# Reading a nanobody interface on a Pediococcus reductase

The target, a reductase from Pediococcus: MLIRYSESNRKVTMGILSFMDGLSNMELINKTIDIFSENDNKLIYLQKNNDQFIGVALVIIDNNCVILDRMAFIPNENTVYNQNDILRSLQSIYPHKRLMGSLKTASVLERFEMSQNHEE

The starting binder, a nanobody of 117 residues: EVQLVESGGGLVQPGRSLTLSCAASGFTVSSYVMGWYRQAPGKQRELVAAIYGGRTNYADSVKGRFTISRDNAKNSIYLQMNSLRPEDTALYYCAALELTGSGERYWGQGTQVTVSS

Here is the predicted structure of the unmutated complex.
Amino acid sequence: MLIRYSESNRKVTMGILSFMDGLSNMELINKTIDIFSENDNKLIYLQKNNDQFIGVALVIIDNNCVILDRMAFIPNENTVYNQNDILRSLQSIYPHKRLMGSLKTASVLERFEMSQNHEE
Amino acid sequence: EVQLVESGGGLVQPGRSLTLSCAASGFTVSSYVMGWYRQAPGKQRELVAAIYGGRTNYADSVKGRFTISRDNAKNSIYLQMNSLRPEDTALYYCAALELTGSGERYWGQGTQVTVSS
Repeated sequence: MLIRYSESNRKVTMGILSFMDGLSNMELINKTIDIFSENDNKLIYLQKNNDQFIGVALVIIDNNCVILDRMAFIPNENTVYNQNDILRSLQSIYPHKRLMGSLKTASVLERFEMSQNHEE
Repeated sequence: EVQLVESGGGLVQPGRSLTLSCAASGFTVSSYVMGWYRQAPGKQRELVAAIYGGRTNYADSVKGRFTISRDNAKNSIYLQMNSLRPEDTALYYCAALELTGSGERYWGQGTQVTVSS
């Protein structure tokens, strides 16, 4: 389940983002959170499973697209199931927008799209 | 009350090893994401290593040299630091991340590691 970031979640969001490759520096993490929380077209979602925070999704909204810019997970939770759960949740939240990936998430999105074609 | 107490820091020569320890109280270490962060003079705090659910994450700069471990019976985590370099000089912090509620984060006081010839 995805929930919208609020400032009460800043500490856990910083913690989960620190596990992502290339974003281990606390100053960069703070700047990233500020950019994504202070812009109308950028959003932060937290992923919860069984009342536990397990992941964070950084999302960019365009006129016709929702872009999954980056994902981060706590150790042991970076799984195909949890990655796909973020993507299915974004499709539900934005049913009239095209779901897209970034350079960092392209392979995850491709795998997700293949799995949906198989189930249809 | 949540407490994290680091120990094992010191002055060592390049190429040597150290083991840091963090004793936790007020919570069970297996229930939180446990980690080591470090802060070098004039720099921001950065992740070194984390452990949860039998899996670990490492910063690129320490992969292959540092190992995080957890001892549930002693409610403690450790950082084995091998092949130490001057760039590893920093104040090392134990950290705990609560995954429920609002997601609280706890820090120890830190233990100094100085790598110098």

Residues are numbered sequentially along each chain, not by an antibody scheme. The site centres on a target helix carrying Lys11, Val12, Gly15, Ser18 and Phe19. Around it lie the target's Asp21 and Met26, a strand containing Gln52 and Phe53, and a loop running from Ile74 to Glu77. The nanobody meets this surface with its three CDR loops and part of its framework.

All structures and binding outcomes here are computed predictions, not measurements. Each mutant is built on and compared with the template, meaning the best design so far.

## CDR2 and the surface around the target's Phe19

Is the N57K mutant going to bind the target worse? No, it is predicted to bind better. In CDR2, Asn57 only grazes the target's Phe19 and Pro75, whereas the longer, positively charged lysine forms a salt bridge with the target's Asp21. The binder's Tyr52 also gains contact with the target's Asn76. The new charge pair is the likely source of the gain, and N57K enters the template.

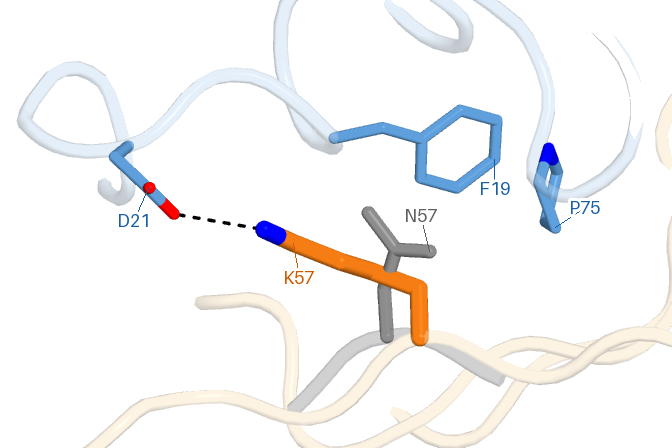
N57K is shown with the old side chain in gray, the new one in orange, and the target's Phe19, Asp21 and Pro75 in blue. The close-ups each come from a single predicted structure, whose polar contacts are dashed; the discussion ignores those that don't recur across predictions.

Should Y52N be considered a gain-of-binding mutant? No, it is predicted to lose binding. The ring of Tyr52 in CDR2 lies against the target's Ile74, Pro75 and Asn76, while asparagine keeps only Pro75. A small polar side chain probably covers too little of this loop, and the template keeps its tyrosine.

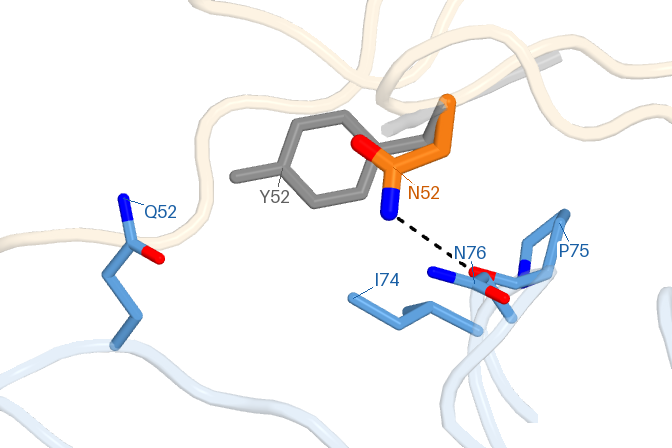
Y52N is shown with the target's Gln52, Ile74, Pro75 and Asn76.

Does A50F bring about stronger binding than the template's? No, predicted binding weakens sharply. Ala50 in CDR2 rests its methyl group against the target's Phe19. The mutant has no reliable modelled placement, so its contacts cannot be read, but a phenyl ring plausibly needs more room than this spot offers. Alanine stays.

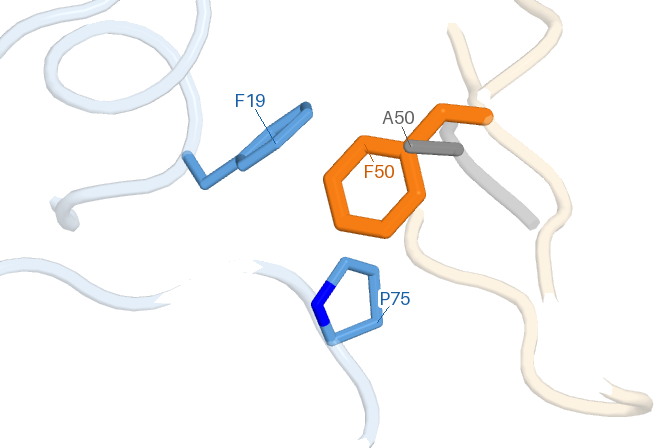
A50F is shown with the target's Phe19 and Pro75.

What is the expected effect of Y52L on binding? It is expected to diminish it. Leucine keeps the contact with the target's Ile74 but gives up Pro75 and Asn76, and a new contact between the binder's Arg45 and the target's Met26 does not compensate. Hydrophobicity alone seems insufficient at binder position 52, where a flat ring may span the target loop better.

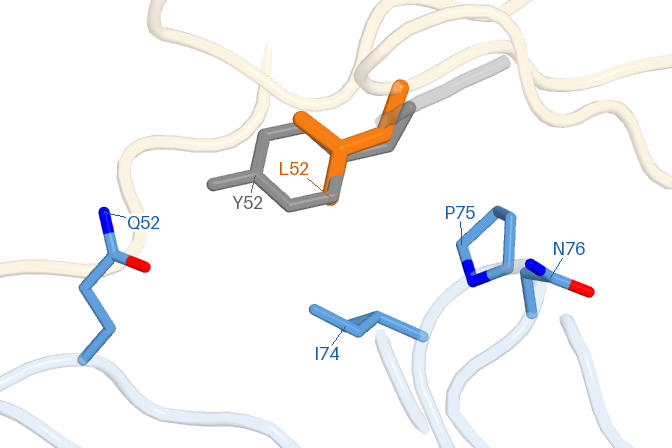
Y52L is shown beside the target's Gln52, Ile74, Pro75 and Asn76.

## CDR3 beside the target's Val12

Is G103M likely to make the binder stickier? No, it is predicted to be far less sticky. Gly103 in CDR3 comes close enough to the target's Val12 for a hydrogen bond between their backbones. The methionine mutant cannot be placed with confidence. Glycine has no side chain and permits unusual backbone angles, and either property may be what this loop needs.

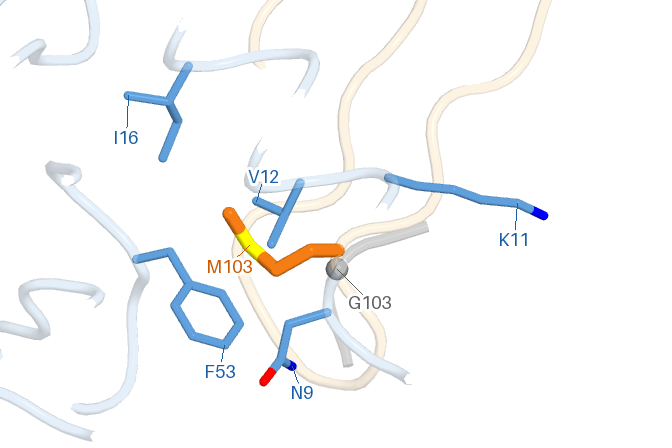
G103M is laid onto the template's pose, with the target's Asn9, Lys11, Val12, Ile16 and Phe53.

Is G101D+G103T favourable or unfavourable for binding? It is computed to be strongly unfavourable. In the template, Gly101 brushes the target's Phe53 and Gly103 bonds to the target's Val12; the mutant yields no trustworthy complex. The result fits a need for glycine at binder position 103, but the added aspartate could also be responsible. Both glycines stay.

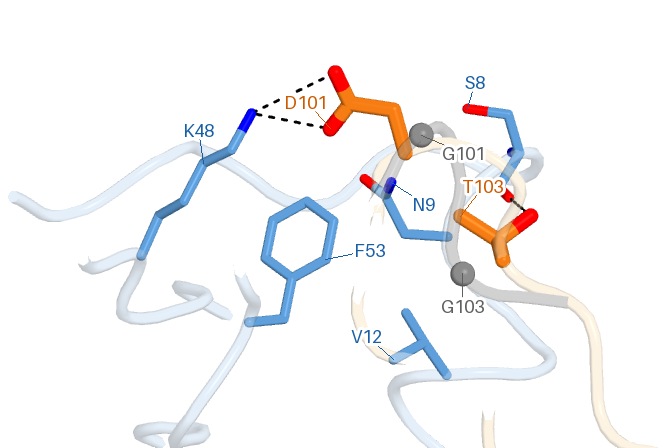
G101D+G103T is shown with the target's Ser8, Asn9, Val12, Lys48 and Phe53.

## CDR2 at the target's Pro75 and Asn76

Is the R55G mutant going to bind worse? No, the prediction is better binding. Arg55 in CDR2 leans on the target's Pro75 and Asn76, which glycine hardly reaches, and the binder's Tyr52 loses its contact with Asn76 too. The contacts do not explain the gain. Glycine may ease the CDR2 turn or spare the cost of ordering a long, charged side chain. R55G joins N57K in the template.

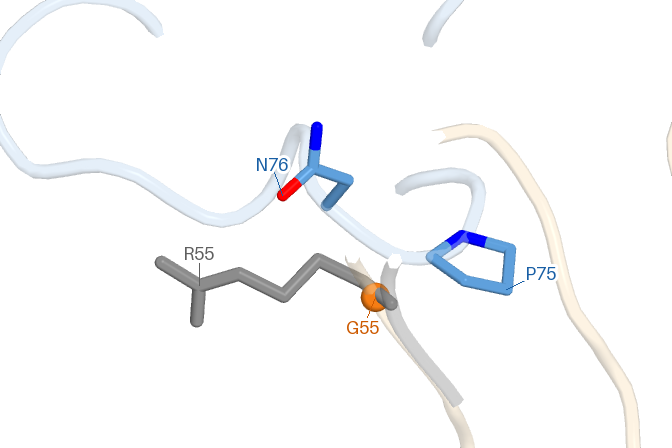
R55G is shown with the target's Pro75 and Asn76.

## CDR3 along the target helix

Should S102P count as a gain-of-binding change? No, its predicted effect is neutral. Serine and proline at this CDR3 position both touch the target's Ser8 and hydrogen-bond to its Asn9. That bond uses the binder's backbone, which may explain why the serine hydroxyl is dispensable. The template is unchanged.

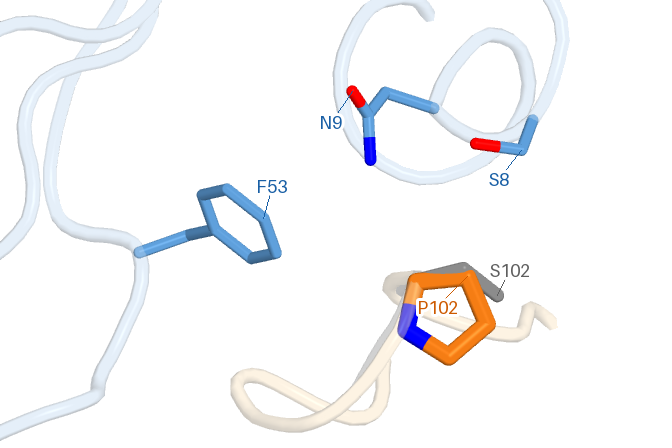
S102P is shown with the target's Ser8, Asn9 and Phe53.

Does L97I give stronger binding than the template? No, modelled binding is about the same. Leu97 in CDR3 sits against the target's Val12 and Gly15, and isoleucine keeps both while adding the target's Phe19. Either isomer appears to suit this nonpolar face of the helix, and leucine stays.

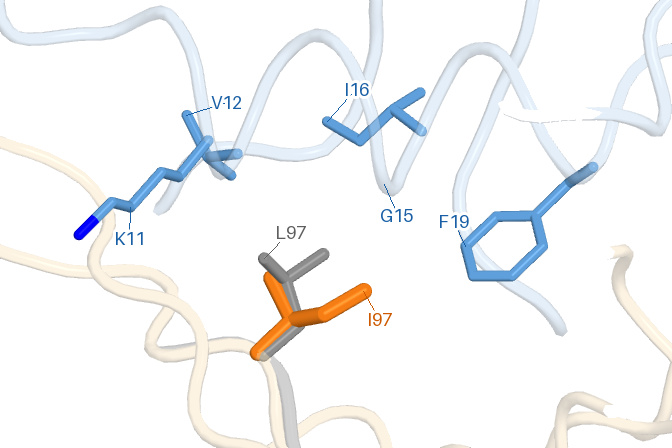
L97I is shown with the target's Lys11, Val12, Gly15, Ile16 and Phe19.

What effect is expected from S102P+R105W? The pair is expected to enhance binding. Pro102 keeps the serine's contacts. Further along CDR3, Arg105 lies against the target's Lys11, whereas tryptophan settles on the target's Met14, Gly15 and Met26. The binder's Leu97 also reaches the target's Phe19, while its Gly103 loses the backbone bond to the target's Val12.

Since S102P alone is neutral, R105W probably supplies the gain, although cooperation between them is possible. It removes a positive charge beside a lysine and brings a nonpolar surface to the methionines. Both changes enter the template.

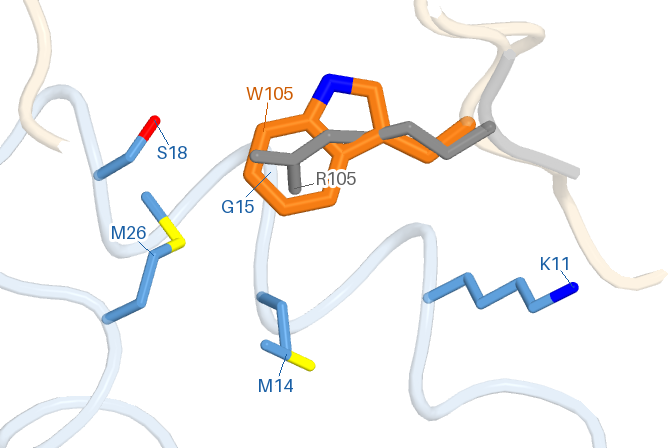
R105W is shown with the target's Lys11, Met14, Gly15, Ser18 and Met26.

## The patch around the target's Phe19, Ile74 and Pro75

Is V33L likely to make the binder stickier? No, it is predicted to be less sticky. Valine and leucine at this CDR1 position both contact the target's Phe19, Ile74 and Pro75, but their neighbours shift. The binder's Tyr52, Leu97 and Leu99 lose the target's Pro75, Phe19 and Gln52, respectively. In exchange, the binder's Lys57 reaches Phe19 and its Gly103 regains the backbone bond. The larger side chain seems to disturb the surrounding fit, and valine stays.

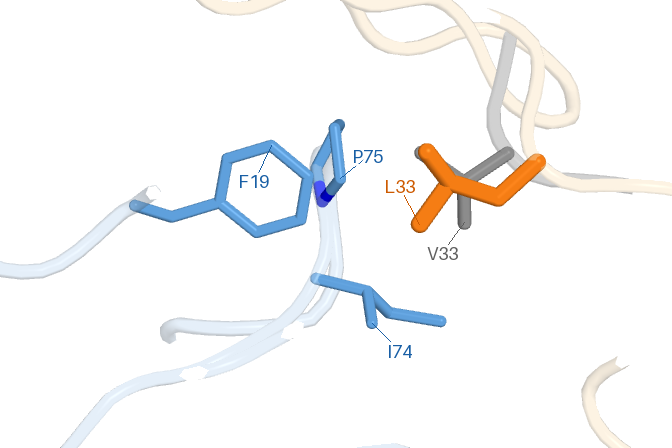
V33L is shown with the target's Phe19, Ile74 and Pro75.

Is L97I favourable or unfavourable on the present template? Neither; the prediction is again neutral. Leu97 now already touches the target's Val12, Gly15 and Phe19, and isoleucine does the same. An added contact between the binder's Lys57 and the target's Phe19 brings no evident benefit, and leucine is retained.

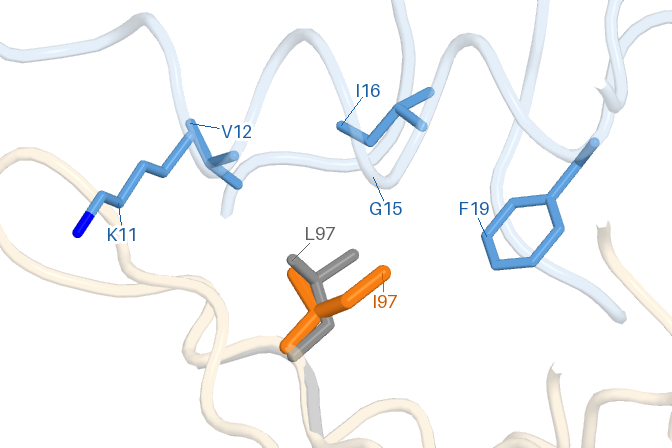
L97I is shown beside the target's Lys11, Val12, Gly15, Ile16 and Phe19.

Is the Y52H+T100R mutant going to bind worse? No, it is predicted to bind about equally. In CDR2, histidine keeps the contacts with the target's Ile74 and Pro75, and trades the hydrogen bond that tyrosine now makes to the target's Gln52 for one to the Pro75 backbone. In CDR3, Thr100 scarcely meets the target's Asp51 and Gln52, while arginine forms a salt bridge with the former and rests on the latter. This fits a preference for a ring at binder position 52, though one change could be masking a loss from the other. Neither is kept.

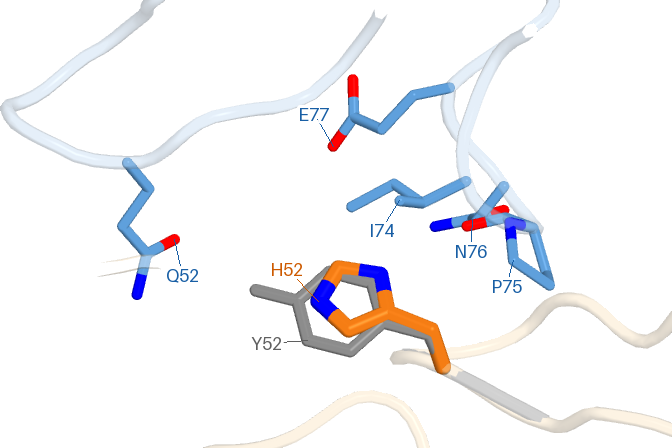
Y52H is shown with the target's Gln52, Ile74, Pro75, Asn76 and Glu77.

Should A50W be considered a gain-of-binding mutant? No, it suffers a large predicted loss. Tryptophan keeps alanine's contact with the target's Phe19 and adds its Pro75, while the binder's Tyr52 gains a backbone hydrogen bond to the target's Asn76. These contacts do not account for the loss. Together with A50F, the result suggests that a bulky ring crowds this position, so Ala50 stays.

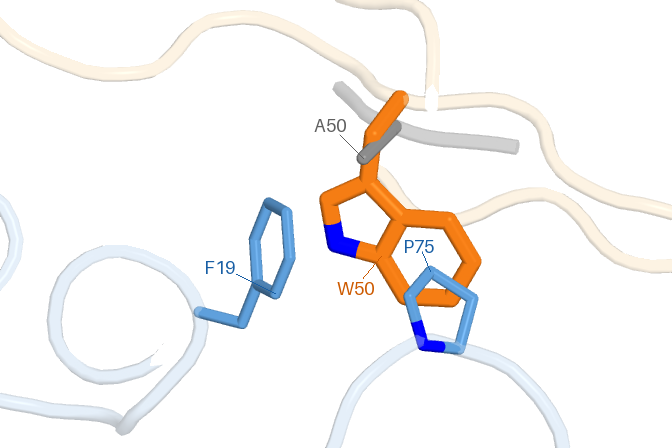
A50W is shown with the target's Phe19 and Pro75.

## CDR3 and CDR2 near the target's Ser8, Lys11 and Asn76

Does P102Y bring about stronger binding? No, computed binding roughly matches the template's. Tyrosine preserves the contact with the target's Ser8 and the backbone bond to its Asn9, and the binder's Gly103 bonds to the target's Val12 again. With serine, proline and tyrosine faring alike, binder position 102 appears to work mainly through its backbone. Proline stays.

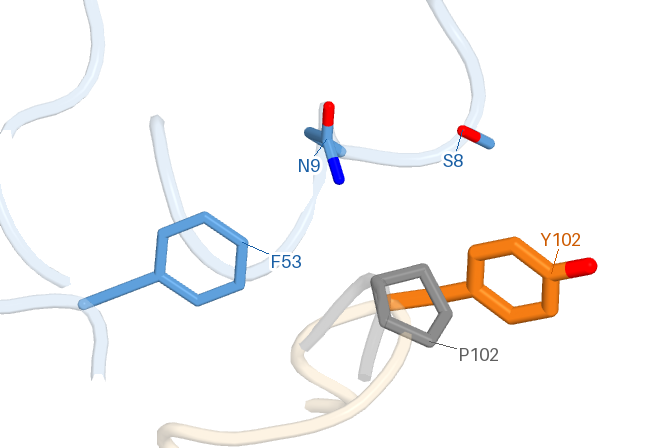
P102Y is shown with the target's Ser8, Asn9 and Phe53.

What is E104Q expected to do to binding? It is expected to have little effect. Glu104 in CDR3 lies along the target's Lys11 and forms a salt bridge with it, whereas neutral glutamine only skims the target's Lys11 and Val12. The charge pair may be worth little because water competes for both partners. The template keeps glutamate.

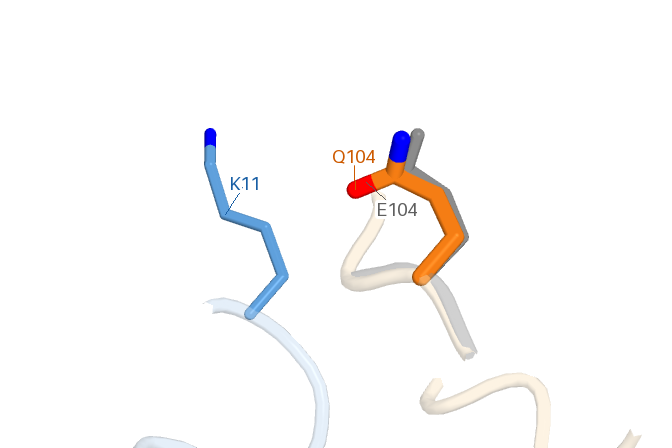
E104Q is shown with the target's Lys11.

Is W105L likely to make the binder stickier? No, predicted binding is essentially unchanged. Leucine exchanges tryptophan's contacts with the target's Met14, Gly15 and Met26 for one with its Lys11, and the binder's Glu104 loses its salt bridge. The earlier gain may therefore owe more to replacing arginine with a nonpolar residue than to tryptophan's particular contacts. Trp105 stays.

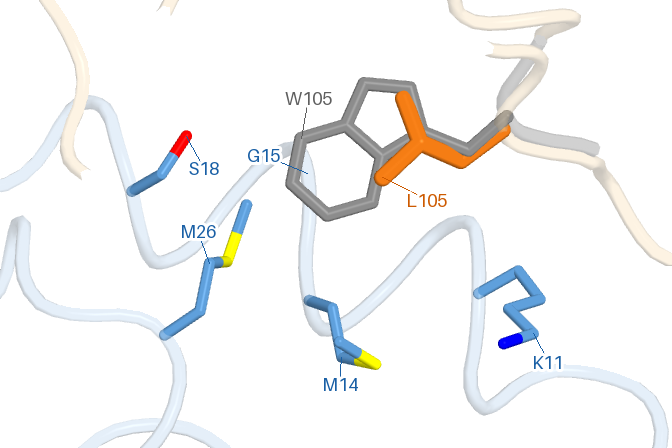
W105L is shown with the target's Lys11, Met14, Gly15, Ser18 and Met26.

Is G54A favourable or unfavourable for binding? Neither; it is modelled as neutral. Glycine and alanine at this CDR2 position both make only glancing contact with the target's Asn76. The added methyl group seems to find nothing to fill or obstruct, and it is not adopted.

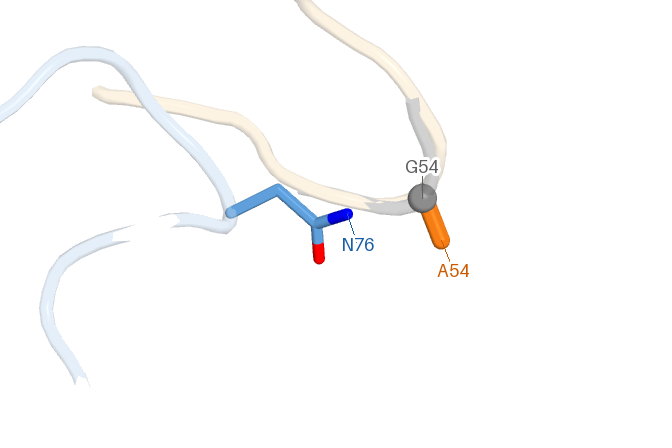
G54A is shown with the target's Asn76.

Is the E104D mutant going to bind the target worse? No, it is predicted to bind about equally. The shorter aspartate keeps the salt bridge to the target's Lys11 but no longer lies along that residue. As with glutamine, the details of this pairing appear to matter little, and Glu104 stays.

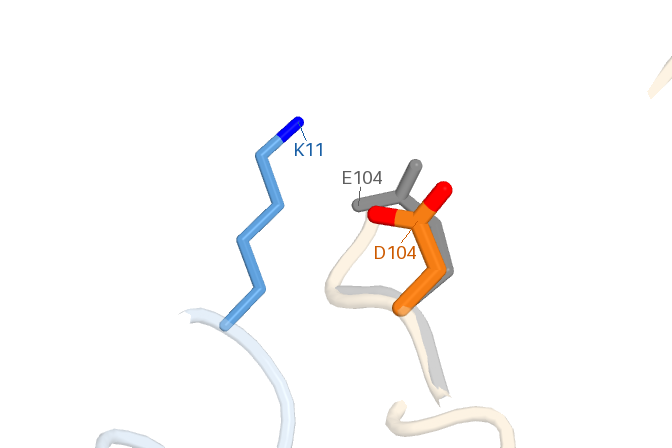
E104D is shown with the target's Lys11.

## The whole interface

The best design overall carries N57K+R55G+S102P+R105W. It is predicted to bind far better than the starting nanobody, and its interface is modelled with confidence.

Its sequence is: EVQLVESGGGLVQPGRSLTLSCAASGFTVSSYVMGWYRQAPGKQRELVAAIYGGGTKYADSVKGRFTISRDNAKNSIYLQMNSLRPEDTALYYCAALELTGPGEWYWGQGTQVTVSS

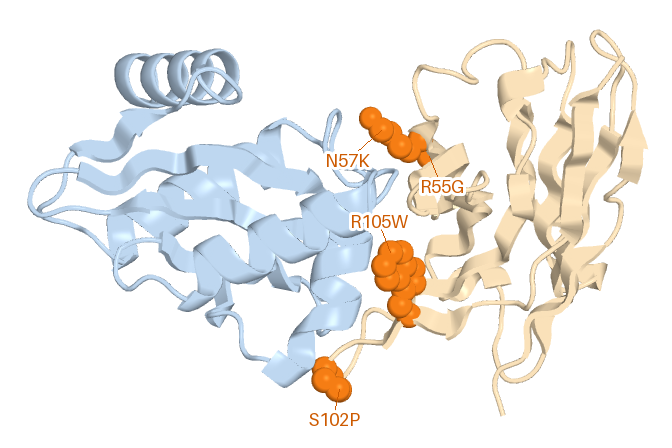
The final complex shows the target in pale blue and the binder in pale orange, with the side chains that differ from the start as orange spheres.

The predictions favour a closely fitted nonpolar centre around the target's Phe19, Ile74 and Pro75. On the binder, this means a small Ala50, a compact Val33, leucine or isoleucine at 97, and a ring such as tyrosine at 52. The binder's Leu47 and Leu99 also line this patch, while its Tyr37, Gln44 and Arg45 meet the target around Ser18 and Met26, although no mutant tests these positions.

Around that centre, the predictions favour a binder with lysine at 57 to pair with the target's Asp21, glycine at 55 and 103, and a nonpolar side chain at 105. Binder positions 54, 102 and 104 tolerate the alternatives tried. The changes to avoid are large aromatics at 50, leucine at 33, asparagine or leucine at 52, and probably any side chain at 103.